# Designing a nanobody against an SRPBCC domain-containing protein

The target is an SRPBCC domain-containing protein from Bacillota.

Target sequence: MYKDINLNIHYSSPEEIWHKINEVYKSMPYWAGNDNEVKWIGKDVDLWASVEPSGIQIAGIMPDYIWNEWYSSLRHKLTESLGYEIGEPEEGYAFKYWG

Starting nanobody, numbered sequentially along the chain: QVQLVESGGGLVQAGASLRLSCAASGSISSGGDNFFGWYRQAPGKQRELVAAISYGSGRTNYADSVKGRFTISRDRAKNMVYLQMNSLKPEDTAVYYCNFARLYGFRWTQSWGQGTQVTVSS

Modelled complex:
Amino acid sequence: MYKDINLNIHYSSPEEIWHKINEVYKSMPYWAGNDNEVKWIGKDVDLWASVEPSGIQIAGIMPDYIWNEWYSSLRHKLTESLGYEIGEPEEGYAFKYWG
Amino acid sequence: QVQLVESGGGLVQAGASLRLSCAASGSISSGGDNFFGWYRQAPGKQRELVAAISYGSGRTNYADSVKGRFTISRDRAKNMVYLQMNSLKPEDTAVYYCNFARLYGFRWTQSWGQGTQVTVSS
Repeated sequence: MYKDINLNIHYSSPEEIWHKINEVYKSMPYWAGNDNEVKWIGKDVDLWASVEPSGIQIAGIMPDYIWNEWYSSLRHKLTESLGYEIGEPEEGYAFKYWG
Repeated sequence: QVQLVESGGGLVQAGASLRLSCAASGSISSGGDNFFGWYRQAPGKQRELVAAISYGSGRTNYADSVKGRFTISRDRAKNMVYLQMNSLKPEDTAVYYCNFARLYGFRWTQSWGQGTQVTVSS
């Protein structure tokens, strides 16, 4: 199943926020990235992350059952690490850092 | 090291249009994420981001106060970034700054232009 979501994390966020995001990314199941690439690879799993003006993008392929748990865990870890509620802006999650 | 020079500001009446230009010089690395943004600052107010564009993808985002009126665009061949401002209001009066930001890994850097004044009379 294709996934394509954005999170309420703006590219202008302070550098310390980016360090925290990187640590959360590395802690997620299927982590297969490195210093230059954010990706999660496993059986039927091929996700990547990028940064867009509308927020962090996470996109790729993951079965819905695995996604539901994986994405919930990602949001929880980011929320705890960054200190504000993380989710999709289209669902009403406000950016803390904007500009 | 990206250097930015804005132009196109001026005095216009409410309802008019104005196009700002930002000329970028220096090296823009192909690696990482590169963003241009237009910020504005009115007297006594904090600087605010009004429009941003990813230099690579061309995807954009806007502040709510300018959506539907302002359009950011880029010309990668000329290293130019533009802000088309339509239906201008007195509230749009500010110094407008071009900004370049680069995110590579977890390092974030930025450069600013000197600004161009936009004044919208009622």

Every structure and binding outcome described here comes from computational prediction, not from measurement.

## The binder's loops at target Trp18 and Val51 to Pro53

Q: Step 1 makes the substitution L103W in the starting design, our first reference. The binder's Leu103, in CDR3, rests against target Trp18. What does tryptophan do in its place?

A: Predicted binding is greatly reduced, and the reference stays. The binder can no longer be placed reliably, so its new contacts are unknown. Tryptophan may be too large here.

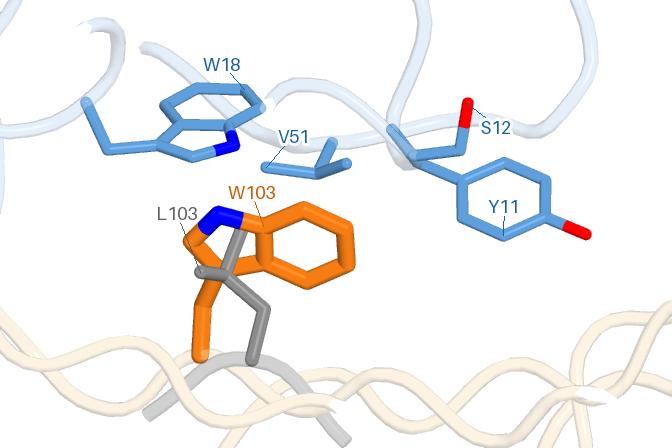
L103W near target Tyr11, Trp18 and Val51, with the old side chain gray, the new one orange and target residues blue. Only one of the repeated predictions is pictured each time, with dashes for its possible hydrogen bonds; only those that persist from model to model count as bonds in the text.

Q: Step 2 combines F36I in CDR1 with S54T in CDR2. Binder Phe36 only grazes target Tyr11, while Ser54 lies against target Pro53. How does the pair fare?

A: It reduces predicted binding sharply and is dropped. No dependable model of the complex emerges, and neither substitution can be singled out.

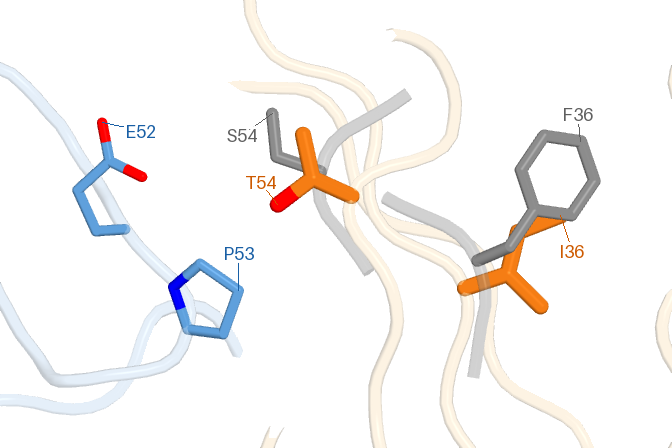
S54T and F36I, with target Glu52 and Pro53.

Q: The binder's Phe35, in CDR1, touches target Tyr11, Val51, Glu52 and Pro53, and its Thr60, in CDR2, just reaches that proline. What follows from F35V and T60L in step 3?

A: Predicted binding is reduced, so the starting design remains the reference. Its variant again has an uncertain position on the target. Valine may fill too little of the space phenylalanine leaves, though T60L could also contribute.

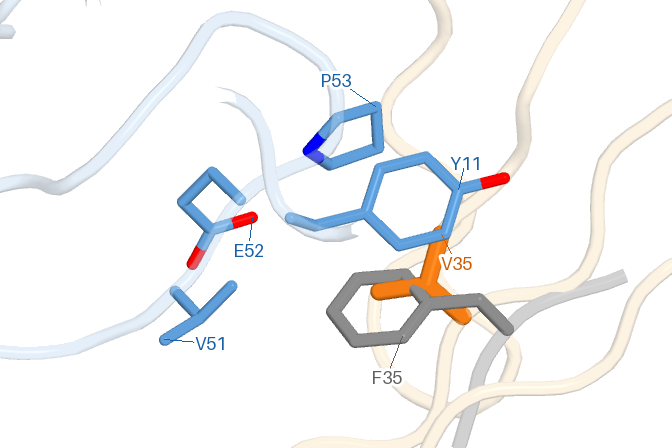
F35V beside target Tyr11, Val51, Glu52 and Pro53.

Q: Step 4 tries S54N and T60Y, replacing the serine that lies on target Pro53 and the threonine that skims it. What happens?

A: Predicted binding is improved, and this becomes the reference. Binder Asn54 keeps the Pro53 contact and hydrogen bonds to the target's Val51 backbone and Glu52, while binder Phe106 gains contact with target Val38. The new Tyr60 hardly meets the target, so the asparagine's amide is the likelier cause, although the two are not tested separately.

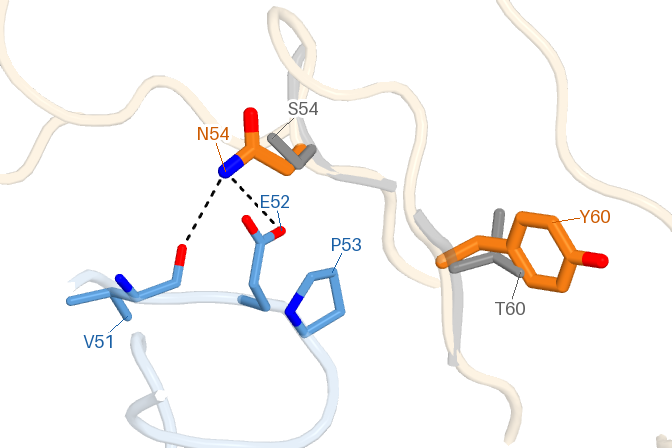
S54N and T60Y, with target Val51, Glu52 and Pro53.

## Around target Tyr11 and Glu15

Q: Step 5 pairs F35I with A101V in CDR3. Binder Phe35 spans target Tyr11 and Val51 to Pro53, and Ala101 touches the same tyrosine. What comes of shrinking one and enlarging the other?

A: The pair improves predicted binding and is carried forward. Both new side chains contact target Tyr11, and the isoleucine also keeps Val51. Binder Tyr39, in the framework, gains a hydrogen bond to that tyrosine, and binder Asp33 comes up against target Ser50, near Glu52. Some contacts lapse, including binder Leu49 with target Trp98. The branched side chains may together fit more snugly around the tyrosine ring.

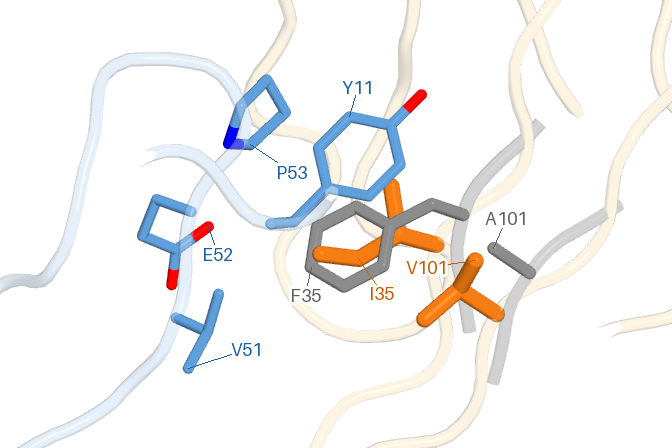
F35I and A101V, with target Tyr11 and Val51 to Pro53.

Q: Binder Trp108, in CDR3, now hydrogen bonds to the target's Tyr11 backbone and leans on Glu15 and Trp18. How does W108K fare in step 6?

A: Predicted binding is improved, and Lys108 joins the reference. It hydrogen bonds to the backbone of target Ser12 and Ser13, while its own backbone bonds to target Glu15. Binder Leu49 also reaches target Tyr11. A flexible, positively charged side chain probably suits these backbone oxygens and the neighbouring acid.

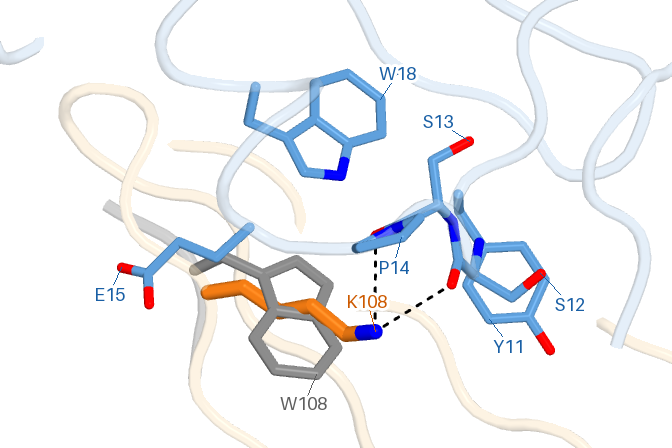
W108K beside target Tyr11 to Glu15 and Trp18.

Q: Binder Ile35 sits against target Tyr11 and Val51. What does moving its branch, with I35L, do in step 7?

A: Predicted binding is essentially unchanged, and Ile35 stays. Leucine touches target Tyr11 and Pro53, while binder Tyr39 and Leu49 lose their contacts with that tyrosine. Either medium-sized aliphatic residue seems acceptable.

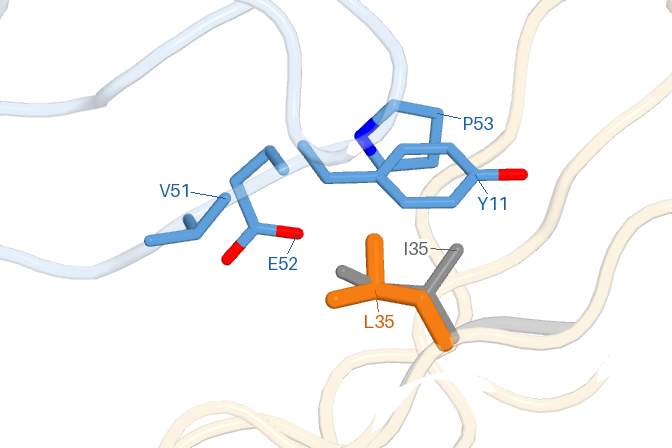
I35L among target Tyr11, Val51, Glu52 and Pro53.

Q: Step 8 makes D33E and L103F. Binder Asp33, in CDR1, touches target Ser50 and Val51, hydrogen bonds to the latter's backbone and lies near the like-charged Glu52. Binder Leu103 contacts target Tyr11, Trp18 and Val51. What is the effect of enlarging both?

A: Predicted binding is reduced, and neither is kept. The phenylalanine retains leucine's partners, but the glutamate loses the backbone bond while staying near target Glu52. Hydrogen bonds from binder Tyr39 and Gly105 also disappear, and new contacts with target Trp98 and Asn36 apparently do not compensate. Either substitution could be responsible.

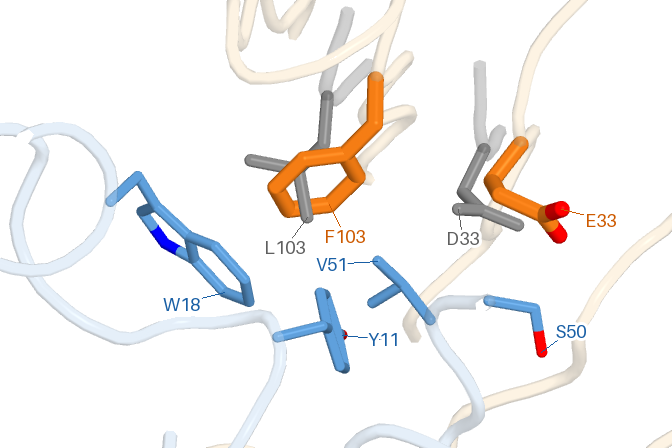
L103F and D33E, with target Tyr11, Trp18, Ser50 and Val51.

Q: Step 9 combines D33I with G37Q, also in CDR1. The aspartate lies along target Ser50 and Val51, and the glycine scarcely reaches target Tyr11. How does the design respond?

A: With greatly reduced predicted binding, so the reference holds. The isoleucine keeps the aspartate's packing without its hydrogen bond. The glutamine bonds to target Tyr11, but binder Tyr39 and Leu49 lose their hold on it, and binder Ile35 leaves target Val51. A long side chain at 37 may crowd its neighbours, though D33I could share the blame.

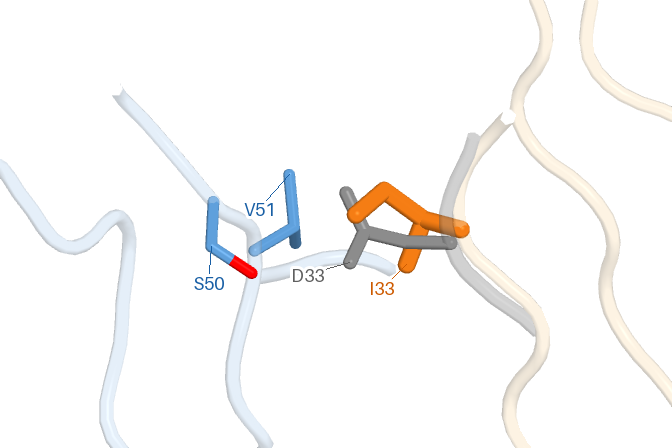
D33I beside target Ser50 and Val51.

Q: Step 10 changes only that glycine at the edge of target Tyr11. What does G37T do?

A: It leaves predicted binding about unchanged, and Gly37 is retained. Threonine touches and hydrogen bonds to target Tyr11, while binder Tyr39 loses its bond there and binder Leu49 leaves target Tyr11 and Gly99. This looks like an even trade.

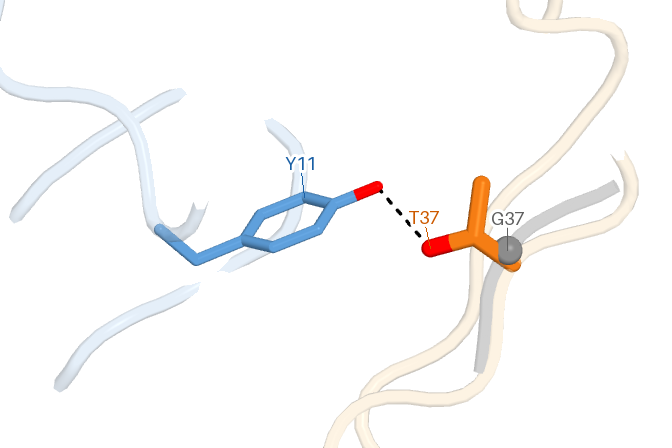
G37T next to target Tyr11.

## The target helix at His19 and Asn22

Q: Binder Phe106, in CDR3, lies across target Trp18, Asn22, Tyr25 and Val38. What happens when step 11 removes its side chain with F106G?

A: Predicted binding is improved, giving a new reference. The ring's contacts give way to a hydrogen bond between the backbones of binder Gly106 and target His19. Glycine's small size and flexibility probably let the loop settle closer to the helix.

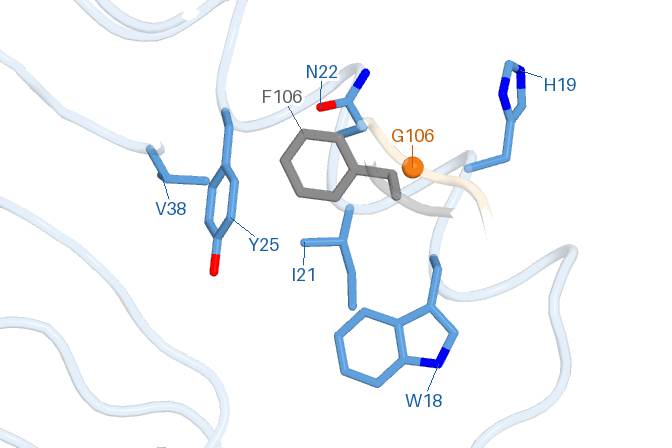
F106G, with target Trp18, His19, Asn22, Tyr25 and Val38.

Q: Step 12 applies G37L and G106F, replacing one glycine that brushes target Tyr11 and another bonded to target His19. What is the result?

A: Predicted binding is greatly reduced, and both glycines stay. The phenylalanine touches target His19 and Asn22 without the backbone bond. The leucine meets target Tyr11, while binder Tyr39 and Leu49 lose their contacts with it, and Tyr39 also leaves target Gly99. Undoing step 11 probably explains part of the loss, and crowding at 37 may add to it.

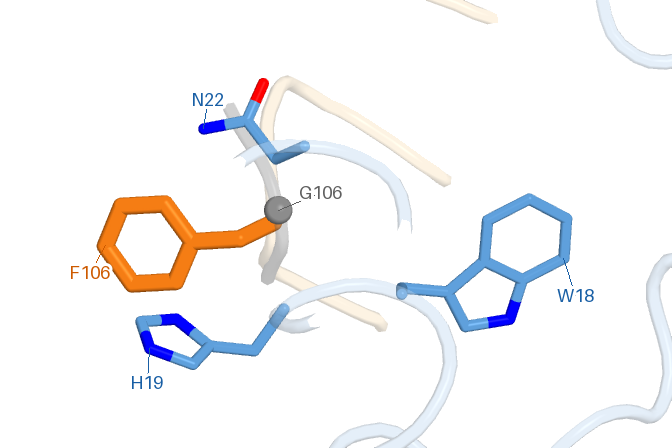
G106F beside target Trp18, His19 and Asn22.

## The target strand from Ser50 to Glu52

Q: Binder Asp33 still touches target Ser50 and bonds to the Val51 backbone, close to Glu52. What does D33F do on its own in step 13?

A: Predicted binding is roughly unchanged, so Asp33 remains. Phenylalanine lies against target Val38, Ser50 and Val51. Extra packing and relief from charge repulsion may offset the missing hydrogen bond.

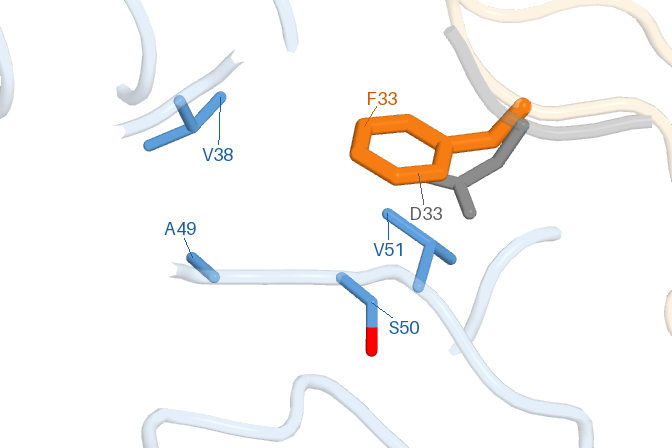
D33F, with target Val38, Ala49, Ser50 and Val51.

Q: Step 14 makes D33E and N54D. Both old residues hydrogen bond to the target's Val51 backbone, and the asparagine also bonds to Glu52. How do these related side chains fare?

A: A large reduction in predicted binding rules the pair out. The binder docks differently, with its Glu33 on target Pro53 and its Asp54 making no lasting contact. Repulsion between the new charge at 54 and target Glu52 is a plausible cause, although D33E also appears in the setback at step 8.

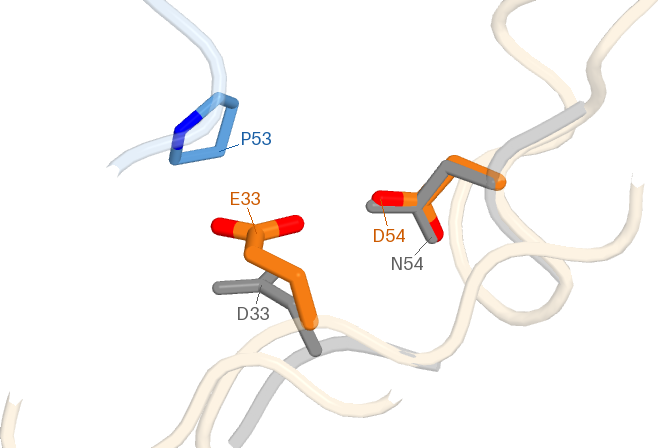
D33E and N54D near target Pro53, with the old binder superimposed on the new pose.

Q: Step 15 tests N54L alone, replacing the amide that bonds to target Val51 and Glu52 with a similarly sized hydrocarbon. What follows?

A: Predicted binding is reduced, and Asn54 is kept. Leucine rests on target Glu52 and Pro53 without hydrogen bonding, and binder Asp33 loses its Ser50 contact and Val51 backbone bond on the target. This site appears to need polar partners as well as a fitting shape.

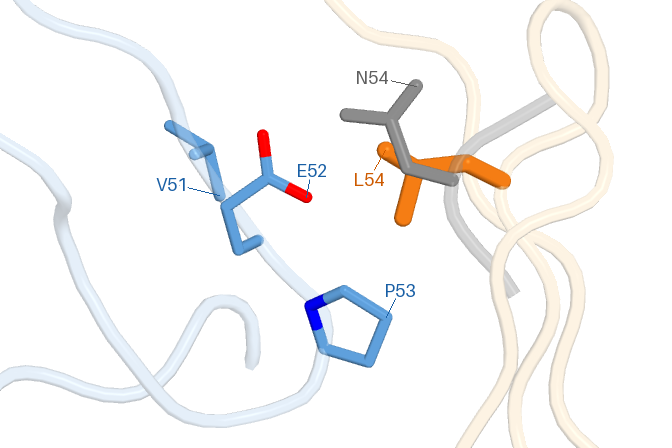
N54L beside target Val51, Glu52 and Pro53.

## Target Trp18 and the wider interface

Q: Binder Ser57, in CDR2, hydrogen bonds to target Glu52, and binder Leu103 nestles among target Tyr11, Trp18 and Val51. What do S57T and L103I do in step 16?

A: They leave predicted binding about unchanged and are not adopted. Threonine keeps the hydrogen bond and adds packing against the glutamate, while isoleucine has the same partners as leucine. Both seem to preserve the chemistry that matters.

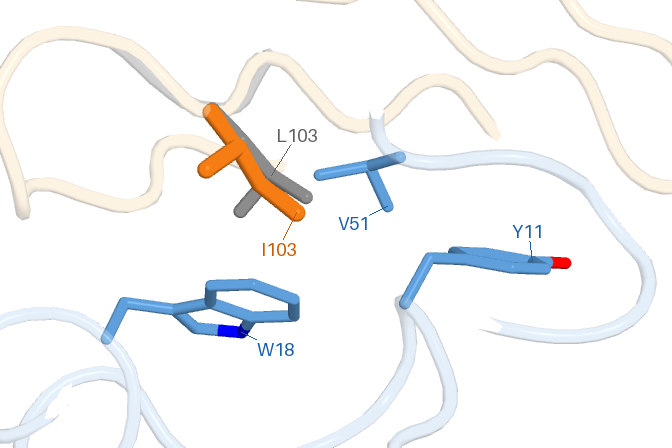
L103I among target Tyr11, Trp18 and Val51.

Q: Step 17 pairs N61F with G106T. Binder Asn61, in CDR2, touches target Pro53 and Trp98, and Gly106 bonds to the target's His19 backbone. How does this compare?

A: Predicted binding is reduced, and the reference stands. The phenylalanine keeps asparagine's partners, while the threonine touches target His19 and Asn22 but loses the backbone bond. Despite some new packing elsewhere, binder Arg107 loses its salt bridge to target Asp35, and binder Gly32 its backbone bond to target Asn36. This fits a preference for glycine at 106, though N61F may contribute.

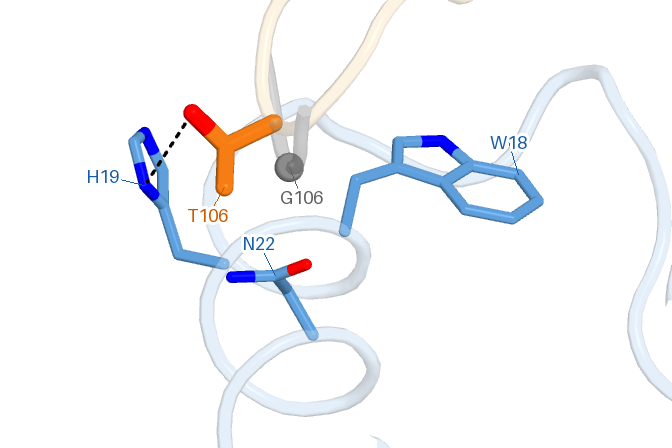
G106T beside target Trp18, His19 and Asn22.

Q: Binder Lys108 hydrogen bonds with target Ser12, Ser13 and Glu15 and touches Trp18. What does K108R do in step 18?

A: Predicted binding is effectively unchanged, and lysine stays. Arginine bonds to the backbone of target Tyr11 and Ser13 and keeps the Glu15 and Trp18 contacts. Either long, positive side chain seems to serve.

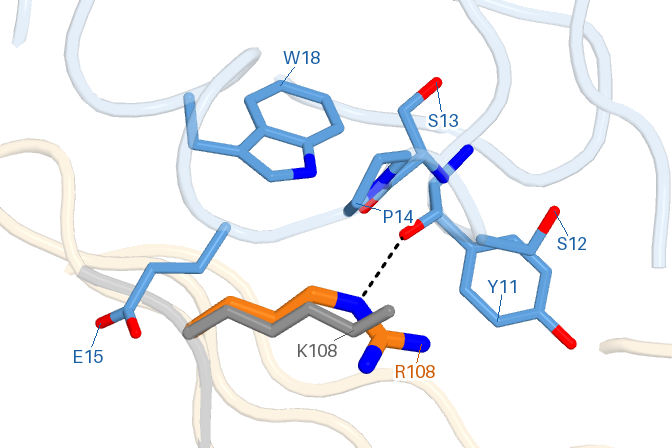
K108R beside target Tyr11 to Glu15 and Trp18.

## What the target wants from a binder

The best design is the reference from step 11, carrying F35I, S54N, T60Y, A101V, F106G and W108K. Its predicted binding is greatly improved over the start, and its interface is modelled with confidence.

Final nanobody: QVQLVESGGGLVQAGASLRLSCAASGSISSGGDNIFGWYRQAPGKQRELVAAINYGSGRYNYADSVKGRFTISRDRAKNMVYLQMNSLKPEDTAVYYCNFVRLYGGRKTQSWGQGTQVTVSS

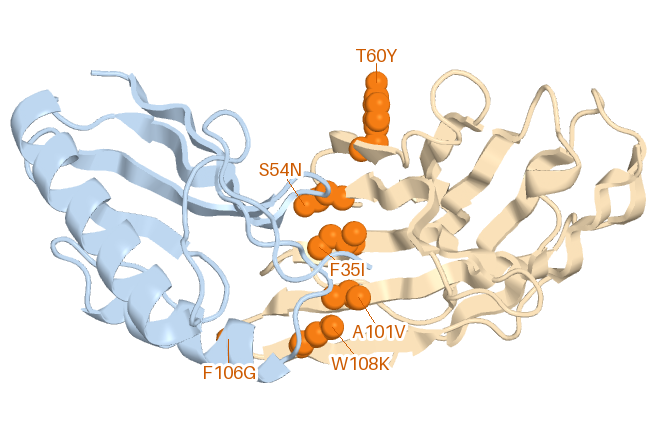
The final complex, with the target pale blue, the binder pale orange and side chains that differ from the start as orange spheres.

Around target Tyr11, Trp18 and Val51, the predictions favor moderately sized aliphatic residues: isoleucine or leucine at binder positions 35 and 103, accompanied by valine at 101. The binder's Tyr39 and Leu49 also meet that tyrosine, though those contacts can be traded away without a clear cost.

At target Val51 and Glu52, they favor neutral hydrogen bond donors, with asparagine at binder position 54 and serine or threonine at 57. Position 33 is more permissive, accepting aspartate or phenylalanine.

In CDR3, they favor glycine at 106, against target His19, and lysine or arginine at 108, near target Ser13 and Glu15. Between them, binder Arg107 forms a modelled salt bridge with target Asp35.

The predictions argue against tryptophan at 103, leucine at 54 and phenylalanine at 106. Paired substitutions also suggest, less firmly, avoiding glutamate at 33, aspartate at 54, threonine at 106 and side chains as large as leucine or glutamine at 37.